The target is a putative RNA-binding protein with a KH domain, possibly ribosomal, from Pseudomonadota: MDTSLKQSLKAKAHHLKPVVLMGAKGLTLPVIEETNVALLAHELIKVKINGIEKSERQIIAIELCKQLHAELIQLIGNTAIIYRENVTD

The starting binder is an antibody Fv: VH: QVQLVQSGAEVKKPGSSVKVSCKASGYTLSLYGHSWVRQAPGQGLEYLGYILLLPGIINYNDKFKGRVTITADKSTSTAYMELSSLRSEDTAVYYCARLGVTNTRHDKAVWGQGTMVTVSS VL: DVVMTQSPLSLPVTLGQPASISCRSSQSLVNANGDSLLYWFQQRPGQSPRRLIYKASNRDSGVPDRFSGSGSGTDFTLKISRVEAEDVGVYYCMQYVEDFYTFGQGTKLEIK

Modelled complex:
Amino acid sequence: MDTSLKQSLKAKAHHLKPVVLMGAKGLTLPVIEETNVALLAHELIKVKINGIEKSERQIIAIELCKQLHAELIQLIGNTAIIYRENVTD
Amino acid sequence: QVQLVQSGAEVKKPGSSVKVSCKASGYTLSLYGHSWVRQAPGQGLEYLGYILLLPGIINYNDKFKGRVTITADKSTSTAYMELSSLRSEDTAVYYCARLGVTNTRHDKAVWGQGTMVTVSS
Amino acid sequence: DVVMTQSPLSLPVTLGQPASISCRSSQSLVNANGDSLLYWFQQRPGQSPRRLIYKASNRDSGVPDRFSGSGSGTDFTLKISRVEAEDVGVYYCMQYVEDFYTFGQGTKLEIK
Repeated sequence: MDTSLKQSLKAKAHHLKPVVLMGAKGLTLPVIEETNVALLAHELIKVKINGIEKSERQIIAIELCKQLHAELIQLIGNTAIIYRENVTD
Repeated sequence: QVQLVQSGAEVKKPGSSVKVSCKASGYTLSLYGHSWVRQAPGQGLEYLGYILLLPGIINYNDKFKGRVTITADKSTSTAYMELSSLRSEDTAVYYCARLGVTNTRHDKAVWGQGTMVTVSS
Repeated sequence: DVVMTQSPLSLPVTLGQPASISCRSSQSLVNANGDSLLYWFQQRPGQSPRRLIYKASNRDSGVPDRFSGSGSGTDFTLKISRVEAEDVGVYYCMQYVEDFYTFGQGTKLEIK
């Protein structure tokens, strides 16, 4: 991802509210599916990661992005900012 | 209109295999999760498995894990379910569906018309 | 596995009267948001199922407001305030809390 694009996405994300909440059960198929639909709708979203130890939040955020072919823009506290561009022909 | 259209009815002998197709129109099949559900005559709904082609997630009901193969072809916008080692108790209508389990307007529920598979000895 | 239990399994109703269908799960269906991941489907005779209610209480677009869903956790109810002839069919509850969904046995609604 281009550095200039990443910085602009961080700026846009500042005003967003979380649209996906992940609980203590972590990365389940319903969470992955809900996140996929949110990315299709919005491209740039916040995912709140609750009930997961701080040291493991980055691992889970990276795995979520890997599963969905999304970019992890930033992880702030318990909130992951993730991006996936919708490519249309 | 978003739509799922399935292949036609099939009559099969025990021990053979069946492959049911499910073509999506009005949306991009590979971007949404699709499930396969069956219904034996006069009975309820039973989940077989699920595919989300992008990013490539497949899930099977353990009851069928050794006999069900679920695939999809992005270029033809078609999902497939193959059931092997058929038995008479596999006689059922087989549905493909996008069940729409999230609360967004982009996750609409869509069901195919069903495919009757009859397994007779 | 999460077991879904519906009652009654057969529900004869007089036209214009209310109908109520119960669905119970063996485990809580509440997710991290506090939503109950419980869904109601209607299957009219000779047709594919269609979704009526998502996340326990939210009516799909195009579903008449005489249909309502309620409950949370493990106990859920689908109500039809005034049964019409077009409401004949089988109603299923379904859960999707983890990586696997299951259906209730179905409730056959008939006009008597």

The site comprises the target's helical residues L29, P30, I32, E33, E34, N36, V37, L40, A41, Q67 and L68, strand residues L21 and M22, and loop residues including H69, V87 and D89. Binder residues are marked VH or VL, unmarked residues are the target's, and numbering is sequential along each chain. Structures and binding changes alike are computed for each variant, not measured. Each design modifies the reference, the best design so far.

The starting reference has no reliably modelled pose, so its contacts are unknown. Do VH G to K at position 33, VH I to L at position 57 and VL E to K at position 98 disrupt association with the target?

Yes, predicted association is disrupted. The pose remains uncertain, so contacts cannot say why.

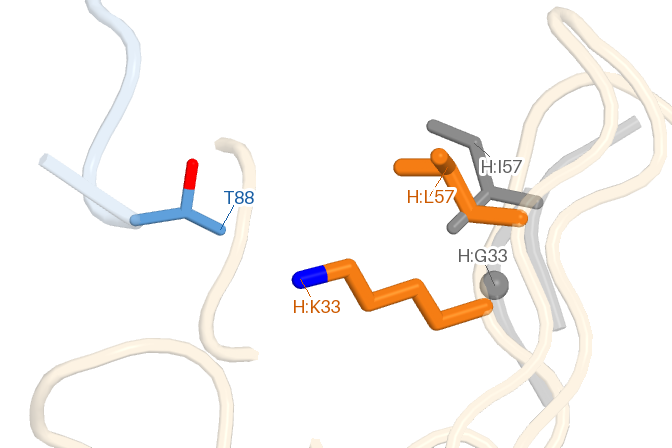
VH substitutions I57L and G33K near T88, with the old binder laid onto the new pose, old side chains gray, new ones orange and target residues blue. In every panel, a dashed line is a polar contact in that particular model; only those that persist from model to model count as bonds in the text.

Is it correct that VH L to T at position 52, VH P to T at position 55 and VL D to I at position 99 together outperform the reference?

No, the design is predicted to underperform, again without a dependable pose to interpret.

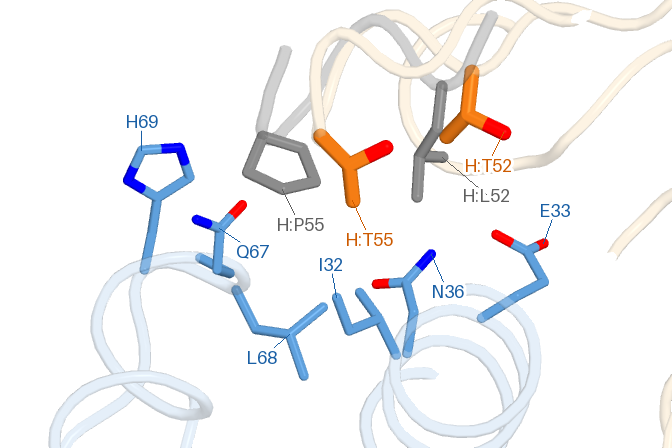
VH P55T and L52T near I32, N36 and L68.

Is binding diminished by VL A to Q at position 32 and VL N to D at position 33?

Yes, modelled binding is diminished. No trustworthy contacts explain this, and the start remains the reference.

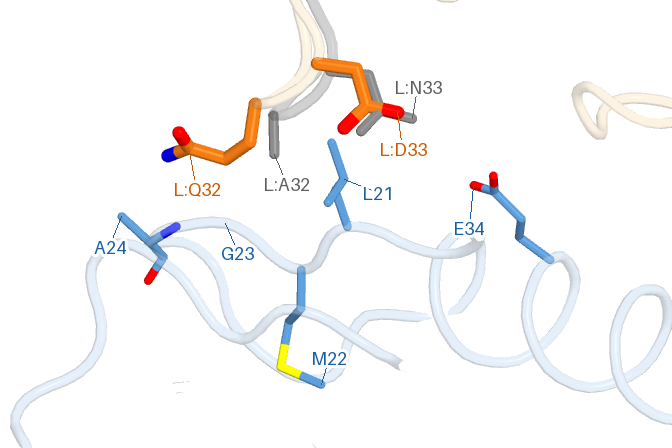
VL A32Q and N33D near L21, M22 and E34.

Would VH Y to F at position 50, VL N to P at position 33 and VL D to N at position 99 tighten or loosen the grip?

Neither, the prediction suggests, so none is kept. A pose does emerge: VH F50 lies against L29 and E33, VL P33 meets L21, and VL N99 hydrogen-bonds to the L29 backbone.

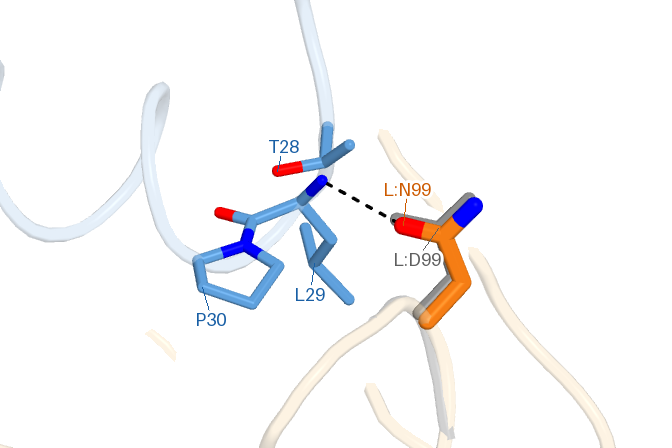
VL D99N near T28, L29 and P30.

Do VH L to K at position 31, VH P to A at position 55 and VL S to N at position 36 disrupt the starting binder's association?

No, predicted association is greatly promoted, and this becomes the reference. VH K31 rests against L40, hydrogen-bonds to the V87 backbone and bonds through its own backbone to N36. VH A55 grazes Q67 and L68, while VL N36 makes no lasting contact. Lysine's long stem and polar tip may suit this mixed surface, and removing proline may relax CDR-H2, but neither effect is isolated.

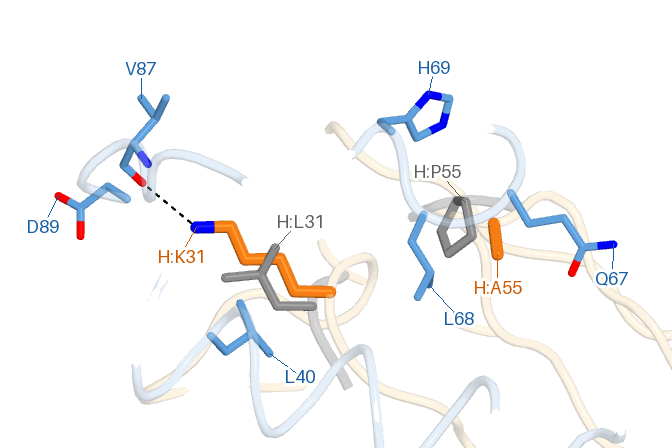
VH L31K and P55A near L40, L68, V87 and D89.

VH A55 grazes Q67 and L68, VL Y96 covers L29 and P30 and hydrogen-bonds to E33, and VL E98 salt-bridges K25. Is it correct that VH A to L at position 55, VL Y to L at position 96 and VL E to D at position 98 together outperform the reference?

No, predicted performance is on par, and the reference stays. VH L55 reaches N36, L68 and H69, VL L96 retains only P30, and VL D98 preserves the bridge. Gains may offset losses, which include VH I57's packing against L29.

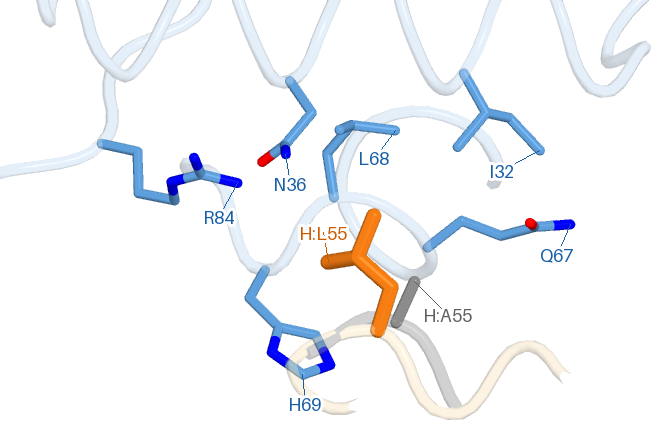
VH A55L near N36, L68 and H69.

VH L52 skims I32 and N36, VH T102 contacts E34, and VL N33 lies against L21, hydrogen-bonding to its backbone. Is binding diminished by VH L to F at position 52, VH T to V at position 102 and VL N to S at position 33?

No, predicted binding is enhanced, and all three carry forward. VH F52 nestles against I32, N36 and L68, whereas VH V102 only brushes V37 and VL S33 only brushes L21. The broad ring plausibly fills this largely nonpolar patch better, though its contribution is not separated.

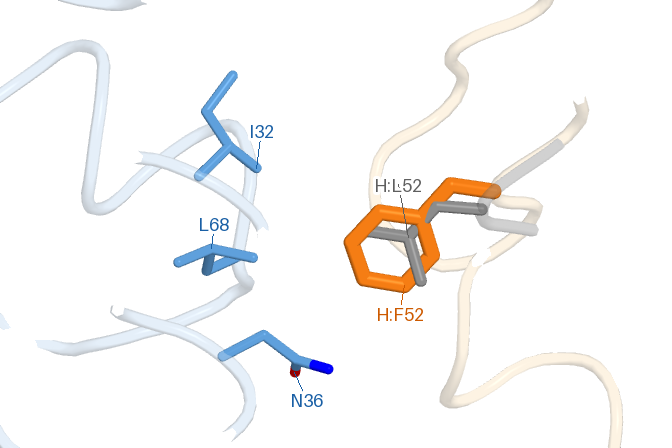
VH L52F near I32, N36 and L68.

VH A55 now skims I32 and Q67, VL L37 grazes P30, and VL D99 contacts L29 and hydrogen-bonds to its backbone. Would VH A to Y at position 55, VL L to V at position 37 and VL D to W at position 99 tighten or loosen the grip?

Loosen it sharply, by prediction, leaving no reliable pose. The two large aromatics may crowd the interface.

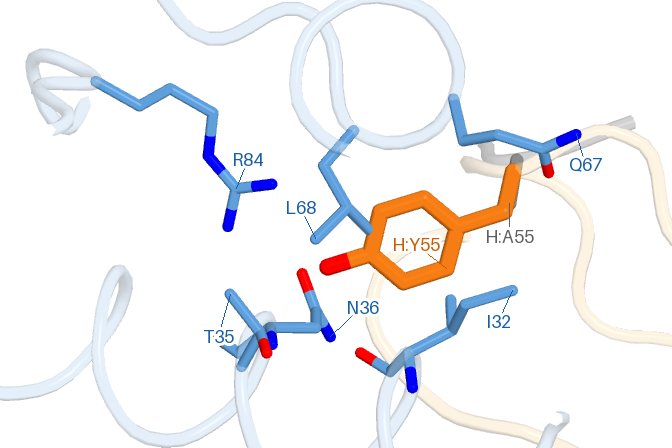
VH A55Y, laid onto the earlier design's pose, near I32, Q67 and L68.

VH H106 contacts A41, VL L37 grazes P30, and VL E98 pairs with K25. Do VH H to I at position 106, VL L to F at position 37 and VL E to D at position 98 disrupt association?

No, computed association is essentially unaffected, and the reference stands. VH I106 keeps A41, VL F37 presses against P30, and VL D98 loses the salt bridge. Either that bridge matters little or added packing compensates.

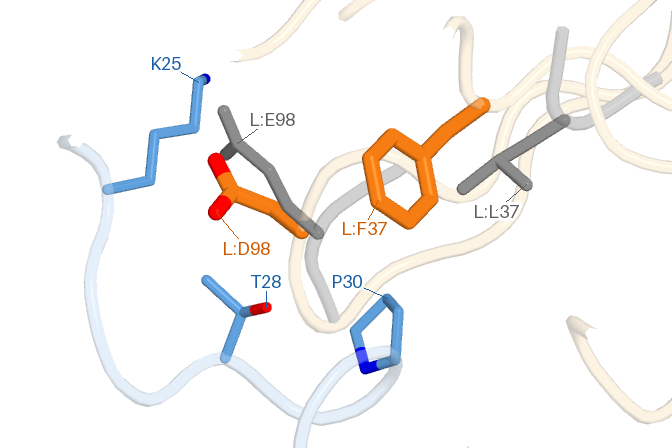
VL E98D and L37F near K25, T28 and P30.

VH G33 brushes E33, VH F52 covers I32, N36 and L68, and VH R105 has no consistent partner. Is it correct that VH G to K at position 33, F to H at position 52 and R to Q at position 105 together outperform the reference?

No, the design is predicted to underperform by far, and its pose is unresolved. Lysine may not fit where glycine sits, and polar histidine may suit I32 and L68 poorly.

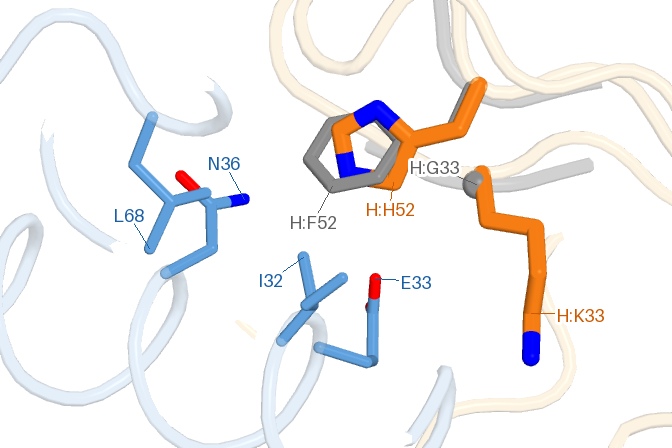
VH F52H and G33K near I32, E33, N36 and L68.

VH Y50 contacts L29 and E33, hydrogen-bonding to the latter, VH D107 rests on V37, and VL S33 brushes L21. Is binding diminished by VH Y to T at position 50, VH D to G at position 107 and VL S to F at position 33?

Yes, modelled binding is diminished. VH T50 keeps only L29, and VH G107 scarcely reaches V37. VL F33 gains packing with L21 and K48, but VH K31 loses its V87 bond, suggesting a shifted fit.

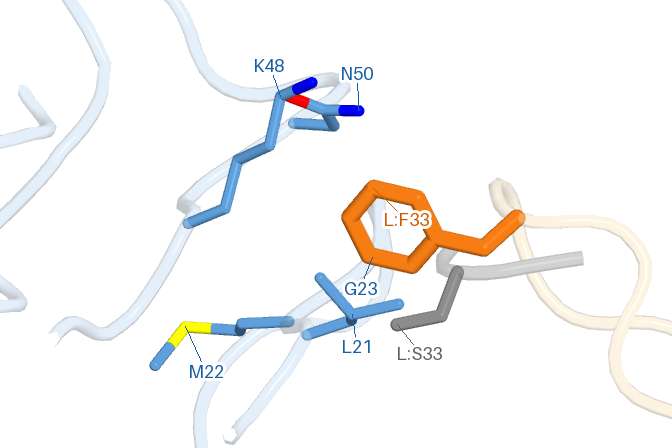
VL S33F near L21 and K48, with the old binder laid onto the new pose.

VH Y32 rests on L40, VL S33 brushes L21, and VL E98 pairs with K25. Would VH Y to I at position 32, VL S to F at position 33 and VL E to Y at position 98 tighten or loosen the grip?

Loosen it greatly, in the prediction. VH I32 keeps L40, VL F33 spreads over V19, V20 and L21, and VL Y98 touches K25 without a salt bridge. Lost charge pairing or extra CDR-L1 bulk may contribute, but the contacts hardly explain so large a drop.

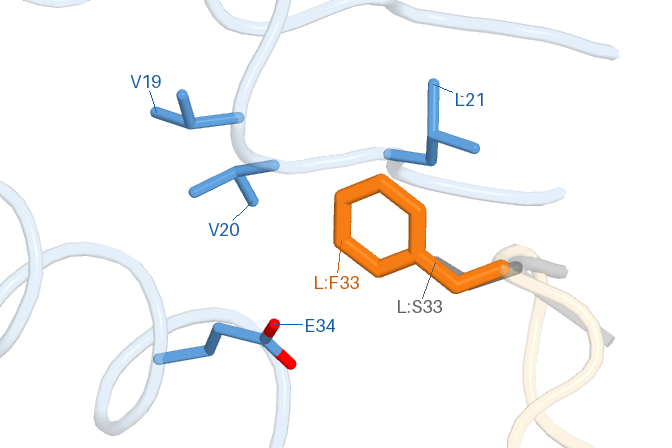
VL S33F near V19, V20 and L21.

VL L37 grazes P30, while VL Y96 covers L29, P30 and E33, hydrogen-bonding to E33. Do VL L to W at position 37 and VL Y to G at position 96 disrupt association?

Yes, predicted association is severely disrupted. VL W37 contacts P30 and E34, but VL G96 hardly reaches P30. Since the earlier VL L96 design holds level without the hydrogen bond, lost bulk is a likelier cause, although tryptophan may also crowd the site.

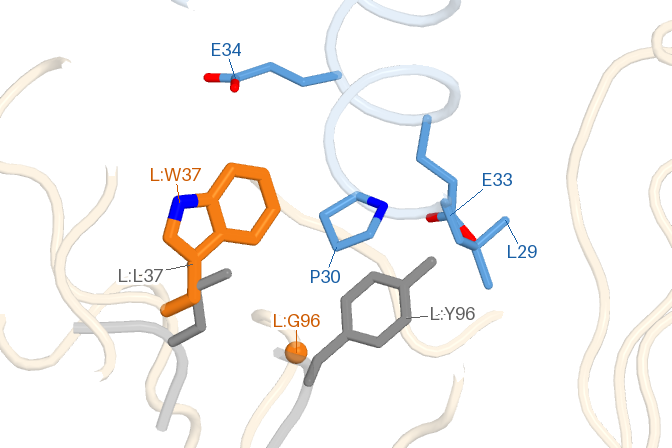
VL Y96G and L37W near L29, P30, E33 and E34.

VL N36 has no stable target contact, and VL Y101 only skims E33. Is it correct that VL N to S at position 36 and VL Y to R at position 101 together outperform the reference?

Yes, the design is predicted to outperform the reference, and replaces it. VL R101 salt-bridges E33, which also gains packing from VH V101. The restored VL S36 still has no steady partner, making the charge pair the likelier explanation.

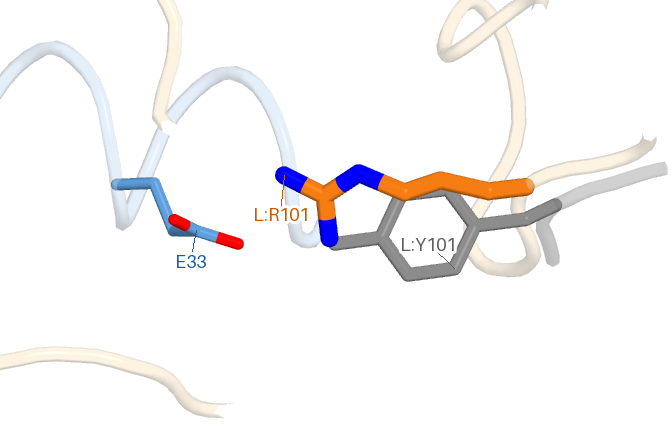
VL Y101R near E33.

VH K31 hydrogen-bonds with N36 and V87 and salt-bridges D89, while VH Y32 rests on L40. Is binding diminished by VH K to R at position 31 and VH Y to T at position 32?

No, predicted binding is about the same, and neither is kept. VH R31 retains the hydrogen bonds but not the bridge, and VH T32 merely skims N36 and L40. New packing of VH T104 against V37 may compensate.

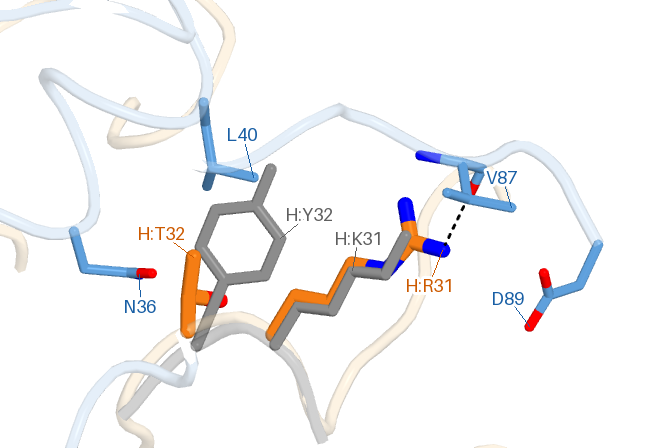
VH K31R and Y32T near N36, L40, V87 and D89.

VH K31 has those same partners, VH L54 holds H69 by packing and a backbone hydrogen bond, and VL S33 brushes L21. Would VH K to R at position 31, VH L to H at position 54 and VL S to M at position 33 tighten or loosen the grip?

Loosen it, the model predicts. Yet VH R31 keeps all three interactions, VH H54 retains H69 and adds L68, and VL M33 settles against L21. These contacts leave the loss unexplained.

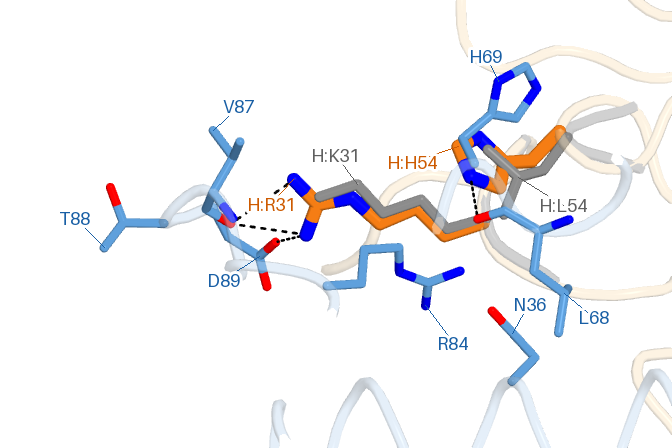
VH L54H and K31R near L68, H69, V87 and D89.

VH T28 hydrogen-bonds to D89, VH I57 contacts L29 and I32, and VL R101 pairs with E33. Do VH T to K at position 28, VH I to F at position 57 and VL R to H at position 101 disrupt association?

Yes, predicted association is disrupted. VH K28 only grazes D89, VH F57 loses I32, and VL H101 loses E33, probably because histidine is shorter and mostly neutral. Any of these could contribute.

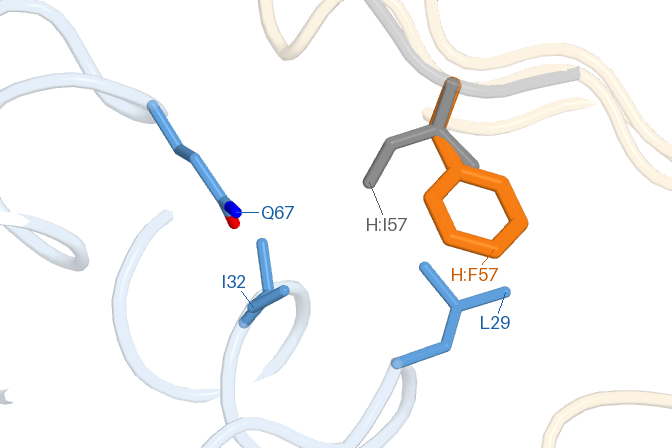
VH I57F near L29, I32 and Q67.

The best design overall, predicted to bind far better than the start, carries VH K31, F52, A55 and V102 with VL S33 and R101: VH: QVQLVQSGAEVKKPGSSVKVSCKASGYTLSKYGHSWVRQAPGQGLEYLGYIFLLAGIINYNDKFKGRVTITADKSTSTAYMELSSLRSEDTAVYYCARLGVVNTRHDKAVWGQGTMVTVSS VL: DVVMTQSPLSLPVTLGQPASISCRSSQSLVNASGDSLLYWFQQRPGQSPRRLIYKASNRDSGVPDRFSGSGSGTDFTLKISRVEAEDVGVYYCMQYVEDFRTFGQGTKLEIK

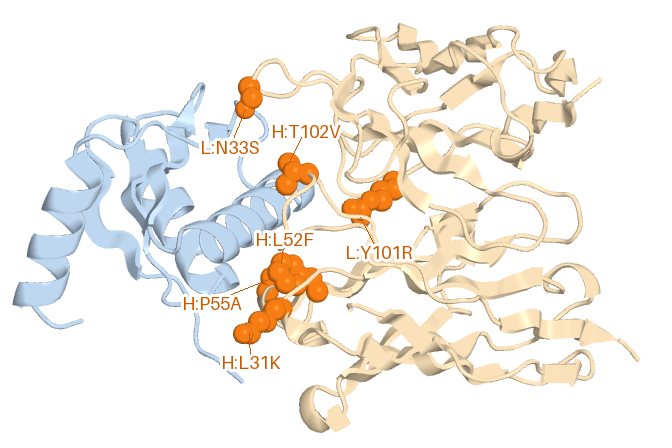
The whole final complex, with the target pale blue, the binder pale orange and side chains that differ from the start as orange spheres.

The predictions favor nonpolar packing bordered by complementary charges. They favor an aromatic at VH 52 against I32 and L68, and substantial side chains at VH 50, VH 57 and VL 96 around L29, whose backbone hydrogen-bonds with VL D99. Positive residues meet the target's acids: VL R101 with E33, VL K55 with E34, and VH K31 with D89.

They disfavor lysine at VH 33, polar residues at VH 52, bulky ones at VL 33, glycine at VL 96, and large aromatics together at VH 55 and VL 99. Because every design combines substitutions, these preferences remain inferences.